The target was a bacterial thioredoxin domain-containing protein.

Target sequence: MMPVKLRYFPIYAVVLATVLVGASPATAQVMKTPMVNKHLYSSTADAHADIAAALKQARLENKRVILDFGGDWCGDCQVLDIYMHQSPNAELVEKHFVVVHIDIGRFDKNTDVARTYNIPLNKGVPALAVLDARGKLLYSQKTGEFEDMRNMSSKSVTDFLNRWKA

Starting minibinder sequence: QLTEEERLLRKIRREAKKILRNLGYDEDGGKLDPEEYEDNLAYVERMILRNWPFFEELLEDDDDDDD

A model of the two together, with the target as the first chain:
């Protein structure tokens, strides 16, 4: 149910979130619809080059690489990014990971990259993989673990980051 | 005569099939048995509904009186 379009002003999003008393499905939907970051996934980036650069950085800094397949249109992808920028997740990411956002377009871009890392895009996005600094696949999201981020907590991201940190 | 809801569900299913084809999963391509294909199709349909603002605009172009 999508009767209300979310405006991309943080103030309006916060105001709508505070009107929870007597909440309707539309009000609850607006609270769970994050401000869209129109530049979270680059439509022009070279995913292979970005992965290679991330692996080089991970080697230099003793980190792991998170591949995040999704798109700016994806609400659960936006929520995942928001949670990764909240404490303690932001500090865990900064200390232990290099994150690469890979645009899938209309499920017609970078599908070969997703296949390389055993990501079944048909099982939902955002879809995550974790690599060690040598590029070895340590984790691949196979069952849509993060597909419903709007109904998950920031702690679920914390648990994931702690599980897979170097 | 299809109801508006039935027309919408058909558009969603058509888009979901297109997405599966883009991912290499044709309905009769042999990679998935019919039950597996239908399960994957339902999964993609759910994803479309969860991101309806994006797909609503997209599917308007698929709504002209085709087939």
């Amino acid at each position: 149910m999508m009767p209300v379009k979310l405006r991309y002003f943080p103030i309006y999003a916060v105001v709508l979130a505070t009107v929870l008393v007597g909440a309707s499905p539309a009000t609850a939907q607006v609270m769970k619809t994050p401000m869209v970051n129109k530049h979270l996934y680059s439509s022009t980036a070279d995913a292979h080059a970005d992965i290679a650069a991330a692996l080089k950085q991970a080697r230099l800094e003793n980190k792991r690489v998170i591949l995040d397949f999704g798109g700016d249109w994806c609400g659960d992808c936006q929520v995942l990014d928001i949670y990764m920028h909240q404490s303690p997740n932001a500090e865990l990411v900064e200390k232990h990971f290099v994150v690469v956002h890979i645009d899938i377009g209309r499920f017609d871009k970078n599908t070969d990259v997703a296949r390389t890392y055993n990501i079944p895009l048909n099982k939902g996005v955002p879809a995550l993989a974790v690599l060690d600094a040598r590029g070895k696949l340590l984790y691949s999201q196979k069952t849509g673990e993060f597909e419903d981020m709007r109904n998950m907590s920031s702690k679920s991201v914390t648990d994931f980051l702690n599980r897979w940190k170097a | 005569q299809l109801t508006e809801e039935e027309r919408l569900l058909r558009k969603i299913r058509r888009e979901a099939k297109k997405i599966l084809r883009n991912l290499g999963y044709d309905e009769d391509g042999g990679k998935l048995d019919p039950e597996e294909y239908e399960d994957n199709l339902a999964y993609v349909e759910r994803m479309i509904l969860r991101n309806w603002p994006f797909f609503e605009e997209l599917l308007e172009d698929d709504d002209d009186d085709d087939d």

All structures here were computed rather than measured, so every effect on binding drawn from them is a prediction.

## Round 1: L58M

L58M, in the binder's second helix, was predicted to be neutral. Leucine had rested against target R106, and methionine did the same. Either hydrophobic side chain can cover the aliphatic stem of an arginine, which probably made them interchangeable. The starting design remained the reference, the best design so far and the basis for the next round.

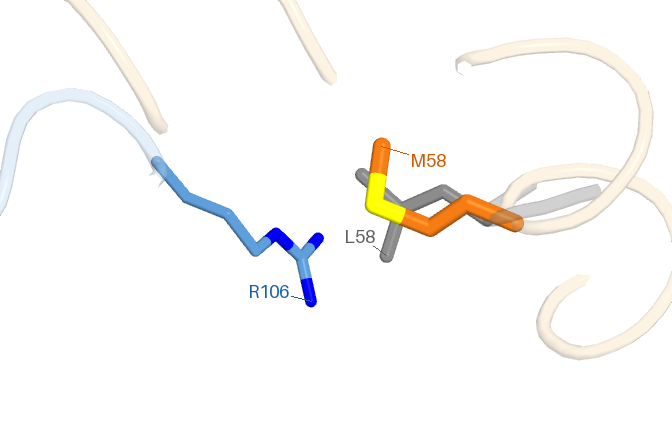
Binder substitution L58M beside target R106, with the old side chain in gray, the new one in orange and the target in blue. Here and below, any dashes link polar atoms that lie close in one sampled model; the discussion ignores those that don't recur across predictions.

## Round 2: L20N and N40V

Pairing L20N in helix 1 with N40V in helix 2 left predicted affinity about the same. Binder L20 had only grazed target N122, while binder N40 had hydrogen-bonded to it, which a valine side chain cannot do. The variant could not be placed reliably on the target, so this was poor evidence that the bond was dispensable. Neither substitution was kept.

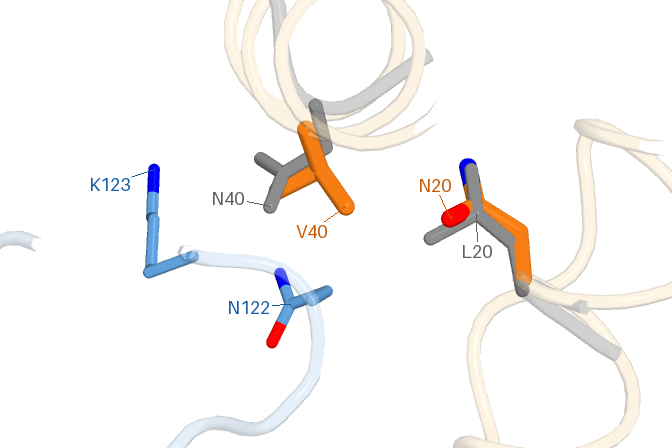
L20N and N40V near target N122 and K123, with the variant superimposed on the reference pose.

## Round 3: I48F

With I48F in helix 2, predicted binding was weaker. Isoleucine had made no persistent contact with the target, and the variant's binding mode was uncertain, so the contacts offered no explanation. A bulky ring may have disturbed the binder's own packing. Isoleucine stayed.

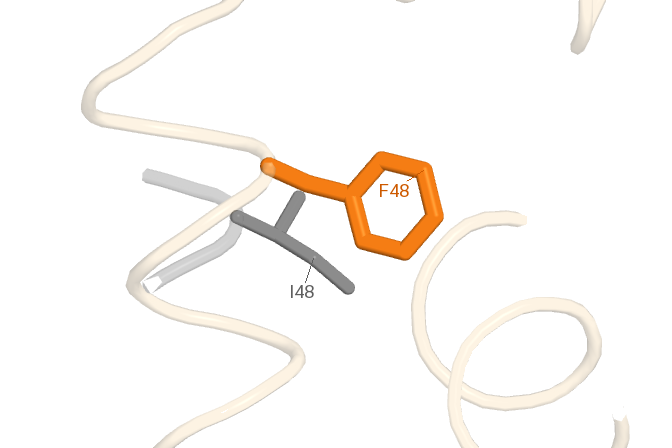
I48F on the binder, with no target residue near enough to show.

## Round 4: F54Q

F54Q, further along helix 2, increased predicted affinity greatly. Glutamine lay against target W73 as phenylalanine had, but the binder shifted and made new contacts elsewhere. Binder N22 hydrogen-bonded to the backbone of target F107, binder F55 met target R106, and binder E57 formed a salt bridge with target K38.

The slimmer, more flexible side chain plausibly let both helices settle into a better position, so the benefit may have arisen largely away from the substituted site. This variant became the reference.

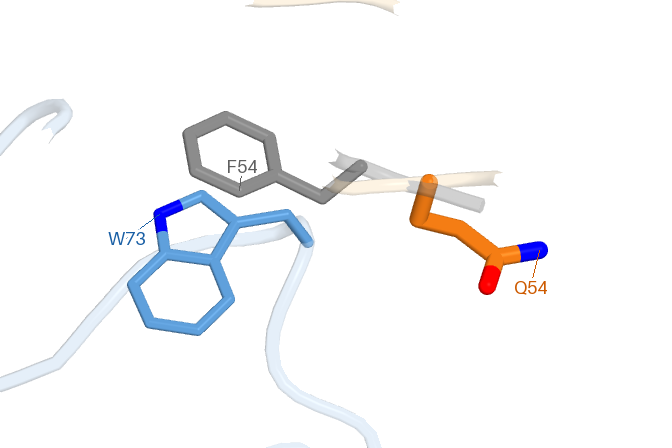
F54Q against target W73, with the previous binder superimposed on the new pose.

## Round 5: R50T

The helix 2 substitution R50T gave a far poorer predicted binder. Arginine had formed salt bridges with target D76 and D148 and a hydrogen bond to the backbone of target E147. Threonine retained only the main-chain hydrogen bond to target R150, and the pose moved.

A long, positive side chain suited this acidic patch, and its interactions apparently outweighed any repulsion from nearby target R150. The reference kept its arginine.

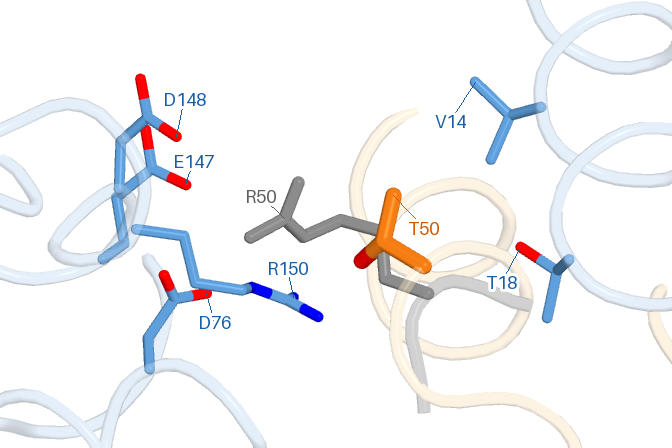
R50T among target residues including D76, E147, D148 and R150.

## Round 6: Y25L and N40Q

Together, Y25L in the loop between the helices and N40Q in helix 2 were predicted to be beneficial. Tyrosine had just brushed target N122, whereas leucine sat against it. Glutamine, a methylene longer than asparagine, preserved the hydrogen bond to that same target residue and added packing, while binder Y43 lost its contact there.

A snugger fit around target N122 was the likely reason, although neither substitution could be credited separately. Both entered the reference.

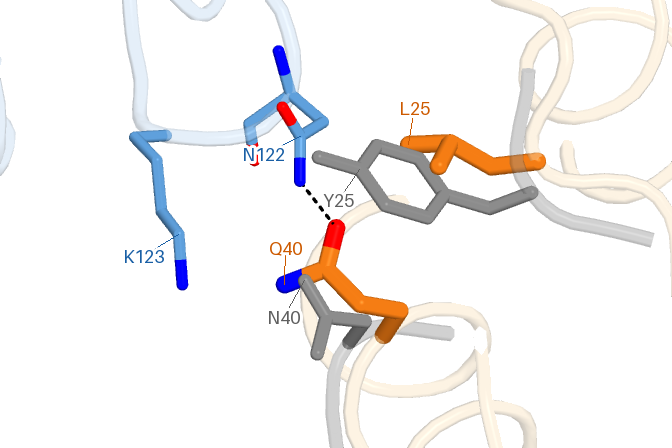
Y25L and N40Q alongside target N122 and K123.

## Round 7: E38Y

Predicted binding was essentially unchanged by E38Y in helix 2. Neither glutamate nor tyrosine engaged the target consistently, which was presumably why trading a charge for an aromatic ring mattered so little. The substitution was not carried forward.

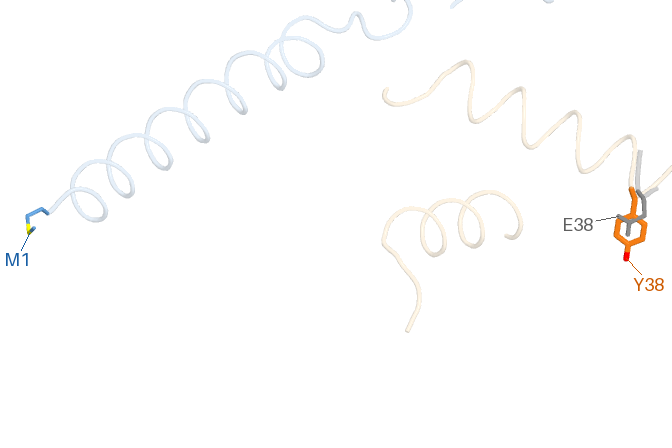
E38Y shown with target M1.

## Round 8: E15K

E15K reversed a charge in helix 1, and predicted affinity decreased. In the reference, this glutamate had formed a salt bridge with target R106; lysine found no lasting partner. The binder moved, and its D62 also lost a salt bridge to that arginine, although its Y43 regained contact with target N122.

Replacing an attractive charge with a potentially repulsive one seemed to unsettle the acidic residues around target R106. Glutamate was retained.

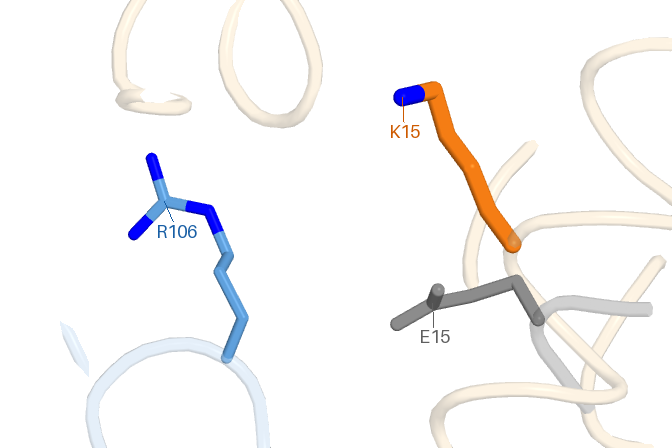
E15K near target R106.

## Round 9: D39E and I48Q

The variant carrying D39E and I48Q, both in helix 2, was expected to be a much weaker binder. Neither position had a stable target contact before or after, yet the salt bridge from binder E15 to target R106 disappeared.

The effect therefore looked indirect. Taken with I48F, it suggested that isoleucine helped support the binder's fold, though a contribution from D39E could not be excluded. The pair was discarded.

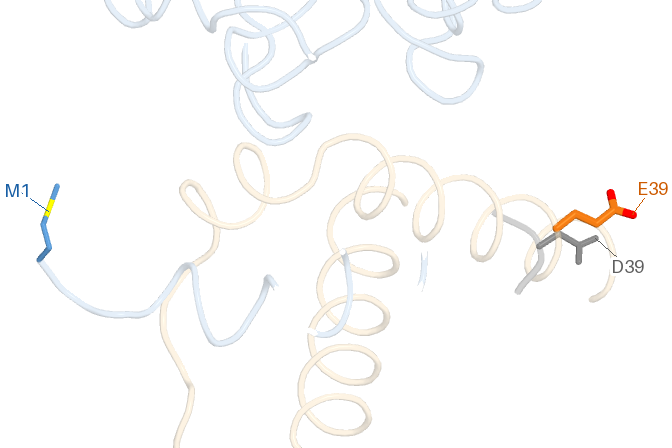
D39E shown with target M1.

## Round 10: F55W

F55W enlarged an aromatic residue in helix 2 and produced a better predicted binder. Phenylalanine had touched target W73 and R106. Tryptophan kept those contacts and reached target F107 as well, while binder L59 came away from target R106.

The broader indole ring probably bridged the target's aromatic side chains more fully, while still offering a flat face to the arginine. F55W joined the reference.

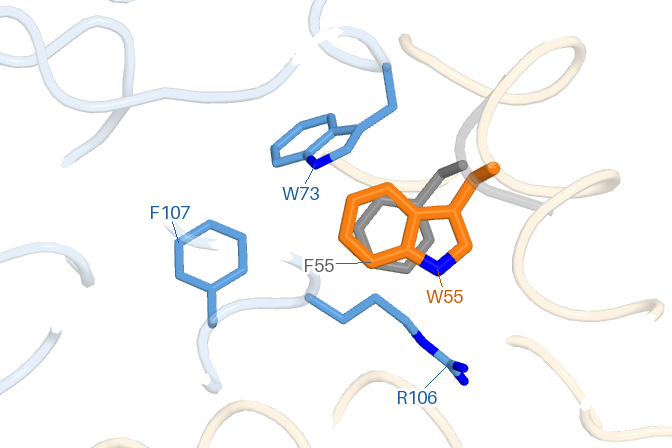
F55W with target W73, R106 and F107.

## Round 11: Y43K

Y43K in helix 2 made no appreciable difference to predicted affinity. Tyrosine had leaned on target E147 and hydrogen-bonded to it. Lysine instead formed a salt bridge with that glutamate and lay along target K123. These appeared to be comparable ways of satisfying the same carboxylate, and the reference kept tyrosine.

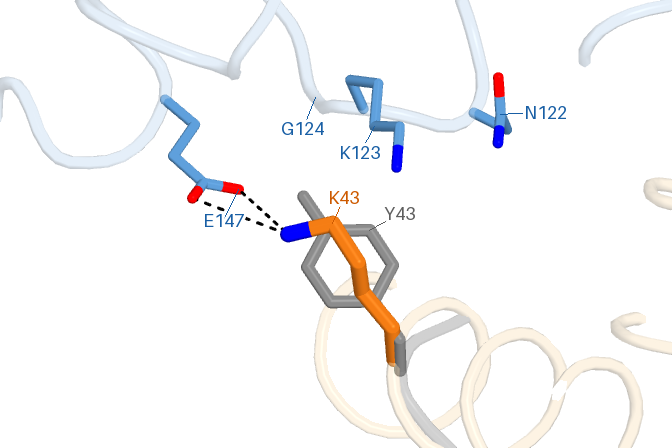
Y43K beside target N122, K123, G124 and E147.

## Round 12: D64E

In the binder's acidic C-terminal tail, D64E was predicted to be neutral. The substitution preserved the charge and added a methylene at a position where neither residue held on to the target. The reference was left as it was.

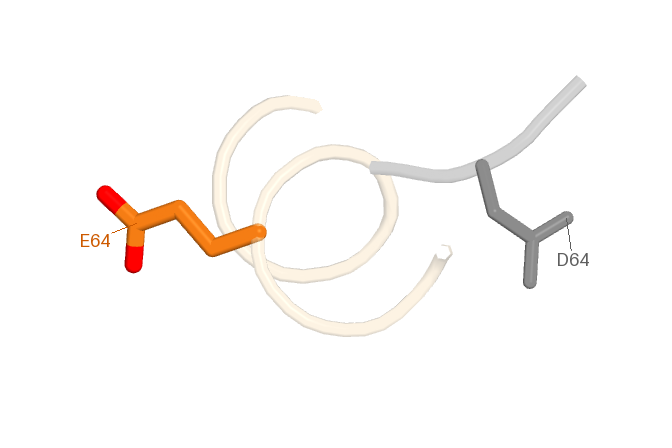
D64E with the previous binder superimposed on the new pose and no target residue close enough to draw.

## Round 13: E15D and Q54E

Combining E15D in helix 1 with Q54E in helix 2 was predicted to be deleterious. Aspartate kept the negative charge but lost the salt bridge to target R106, probably for lack of reach. The new glutamate at binder position 54 stayed on target W73 and also touched target V36. As the pose changed, binder L59 replaced L58 against target R106, and binder K18 was no longer close to that like charge.

The broken salt bridge echoed E15K, but placing a charge beside target W73 might also have carried a cost. Neither substitution was adopted.

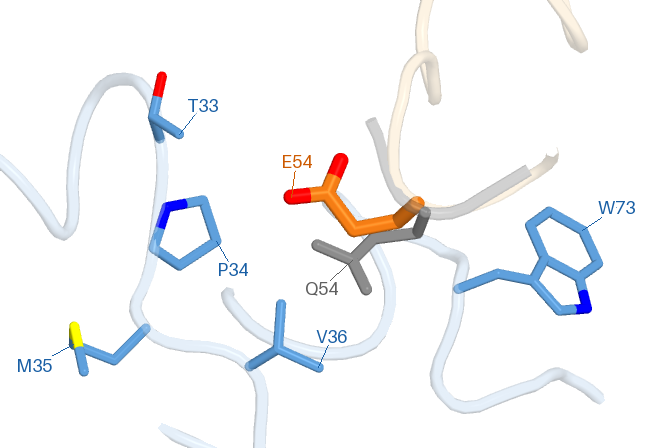
Q54E near target W73 and the target stretch from T33 to V36.

## Round 14: Q1P

Predicted affinity held steady with Q1P at the binder's N-terminus. Neither glutamine nor proline made a sustained target contact, and proline's backbone constraint was presumably easy to accommodate at the chain end. Glutamine remained in the reference.

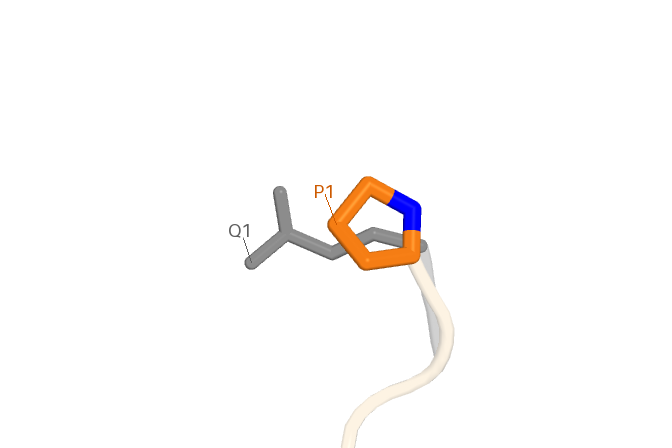
Q1P on the binder, with no target residue within drawing distance.

## Round 15: I19L

I19L in helix 1 weakened predicted binding. Isoleucine had packed against target F107; leucine touched both that ring and target R106, but the binder was repositioned. Its N22 switched its hydrogen bond from the backbone of target F107 to that of R106. Binder L25 left target N122, and binder W55 left target F107, although binder Y43 gained contact with target N122 and a hydrogen bond to the target K123 backbone.

Because these side chains are isomers, shape was the likely cause: moving a branch point appeared enough to undo contacts gained in earlier rounds. Isoleucine was kept.

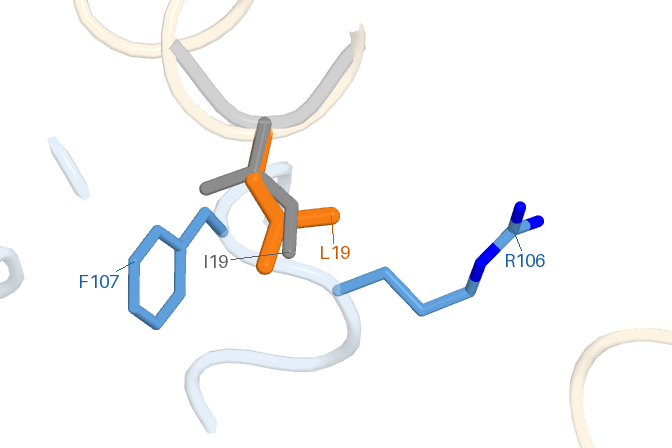
I19L beside target R106 and F107, with the previous binder superimposed on the new pose.

## Round 16: Q40S

After Q40S in helix 2, predicted affinity decreased. Glutamine had both hydrogen-bonded to target N122 and rested on it, whereas serine made no dependable contact, and the pose altered. Serine is polar too, but was probably too short to span the gap.

The neutral result involving N40V had come with a second substitution and an uncertain pose, before glutamine's extra packing was there to lose. The reference retained Q40.

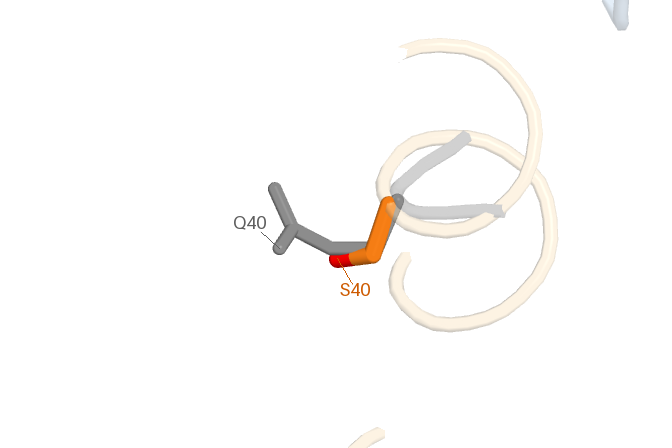
Q40S with the previous binder overlaid on the new pose and no target residue near enough to show.

## Round 17: N22D and N51V

N22D in helix 1 and N51V in helix 2 together made predicted binding far weaker. Binder N22 had hydrogen-bonded to the backbone of target F107 and lain against target F107 and D108. Binder N51 had touched target W73 and hydrogen-bonded to the target G75 backbone.

No trustworthy pose emerged for the variant, so any explanation was tentative. Aspartate would remove a hydrogen-bond donor and bring negative charge toward target D108, while valine's side chain cannot hydrogen-bond at all. Either or both could have been responsible, and both were dropped.

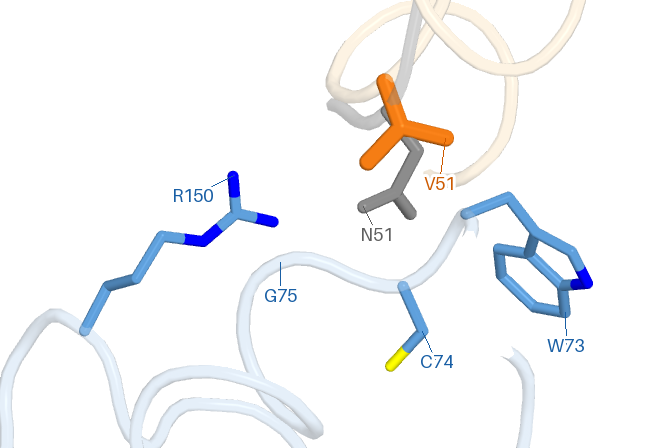
N51V near target W73, C74, G75 and R150, with the variant overlaid on the reference pose.

## Round 18: I19F and L23Q

The helix 1 pair I19F and L23Q was predicted to be strongly deleterious. Both original residues had covered target F107, with binder L23 also reaching target L121 and N122. The variant's placement was too uncertain to assign new contacts.

Phenylalanine may have crowded a site already sensitive to leucine, and glutamine would have put a polar amide on a largely hydrophobic patch. Their effects could not be separated, and the reference stood.

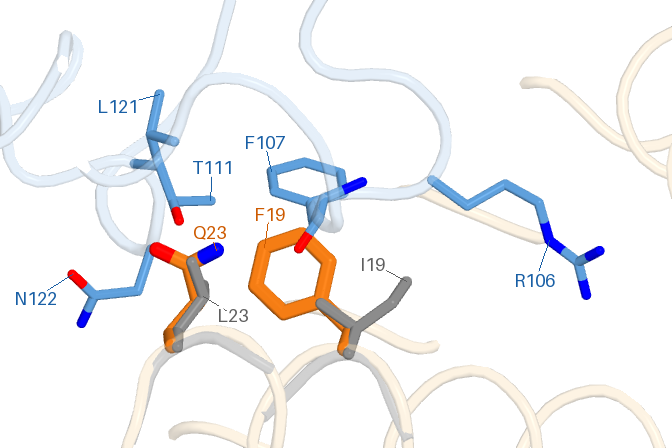
I19F and L23Q with target R106, F107, T111, L121 and N122, the variant superimposed on the reference pose.

## The final design

The best design was the reference established in round 10, carrying Y25L, N40Q, F54Q and F55W. It was expected to be a much stronger binder than the starting design, and its interface was modelled with confidence.

Final sequence: QLTEEERLLRKIRREAKKILRNLGLDEDGGKLDPEEYEDQLAYVERMILRNWPQWEELLEDDDDDDD

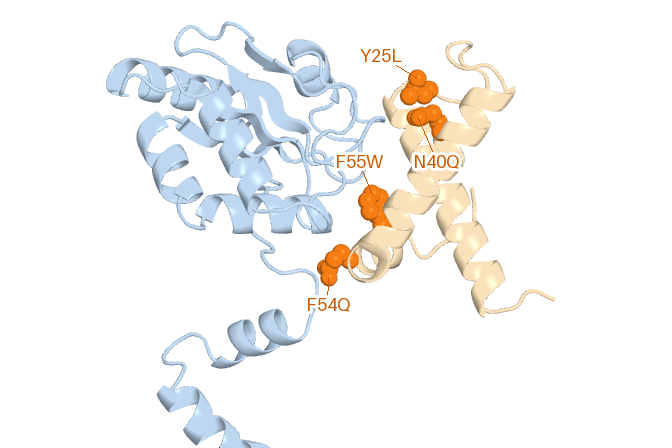
The whole final complex, with the target in pale blue, the binder in pale orange and the side chains changed from the start as orange spheres.

## What the predictions favored

The predictions favored well-fitted hydrophobic cover over target W73, F107 and L121, supplied by binder I19, L23, M47 and W55. The preferred shape depended on the site: a broad indole at binder position 55, isoleucine over leucine at 19, and glutamine well ahead of phenylalanine at 54.

Around that patch, they favored complementary charges with enough reach. Binder R50 faced target D76, while binder E15 and D62 paired with target R106. Binder position 43 served target E147 about equally as tyrosine or lysine. The neutral amides of binder N22 and N51 met the target backbone, though they were only changed together, and binder Q40 and L25 fitted against target N122.

The changes to avoid, on these predictions, were shortening binder R50 or Q40, reversing the charge of E15 and perhaps shortening it, and reshaping I19. Replacing binder N22, L23 or N51 also looked risky, as did altering I48 despite its lack of a regular target contact. The substitutions tried at binder positions 1, 38, 58 and 64 offered no predicted gain.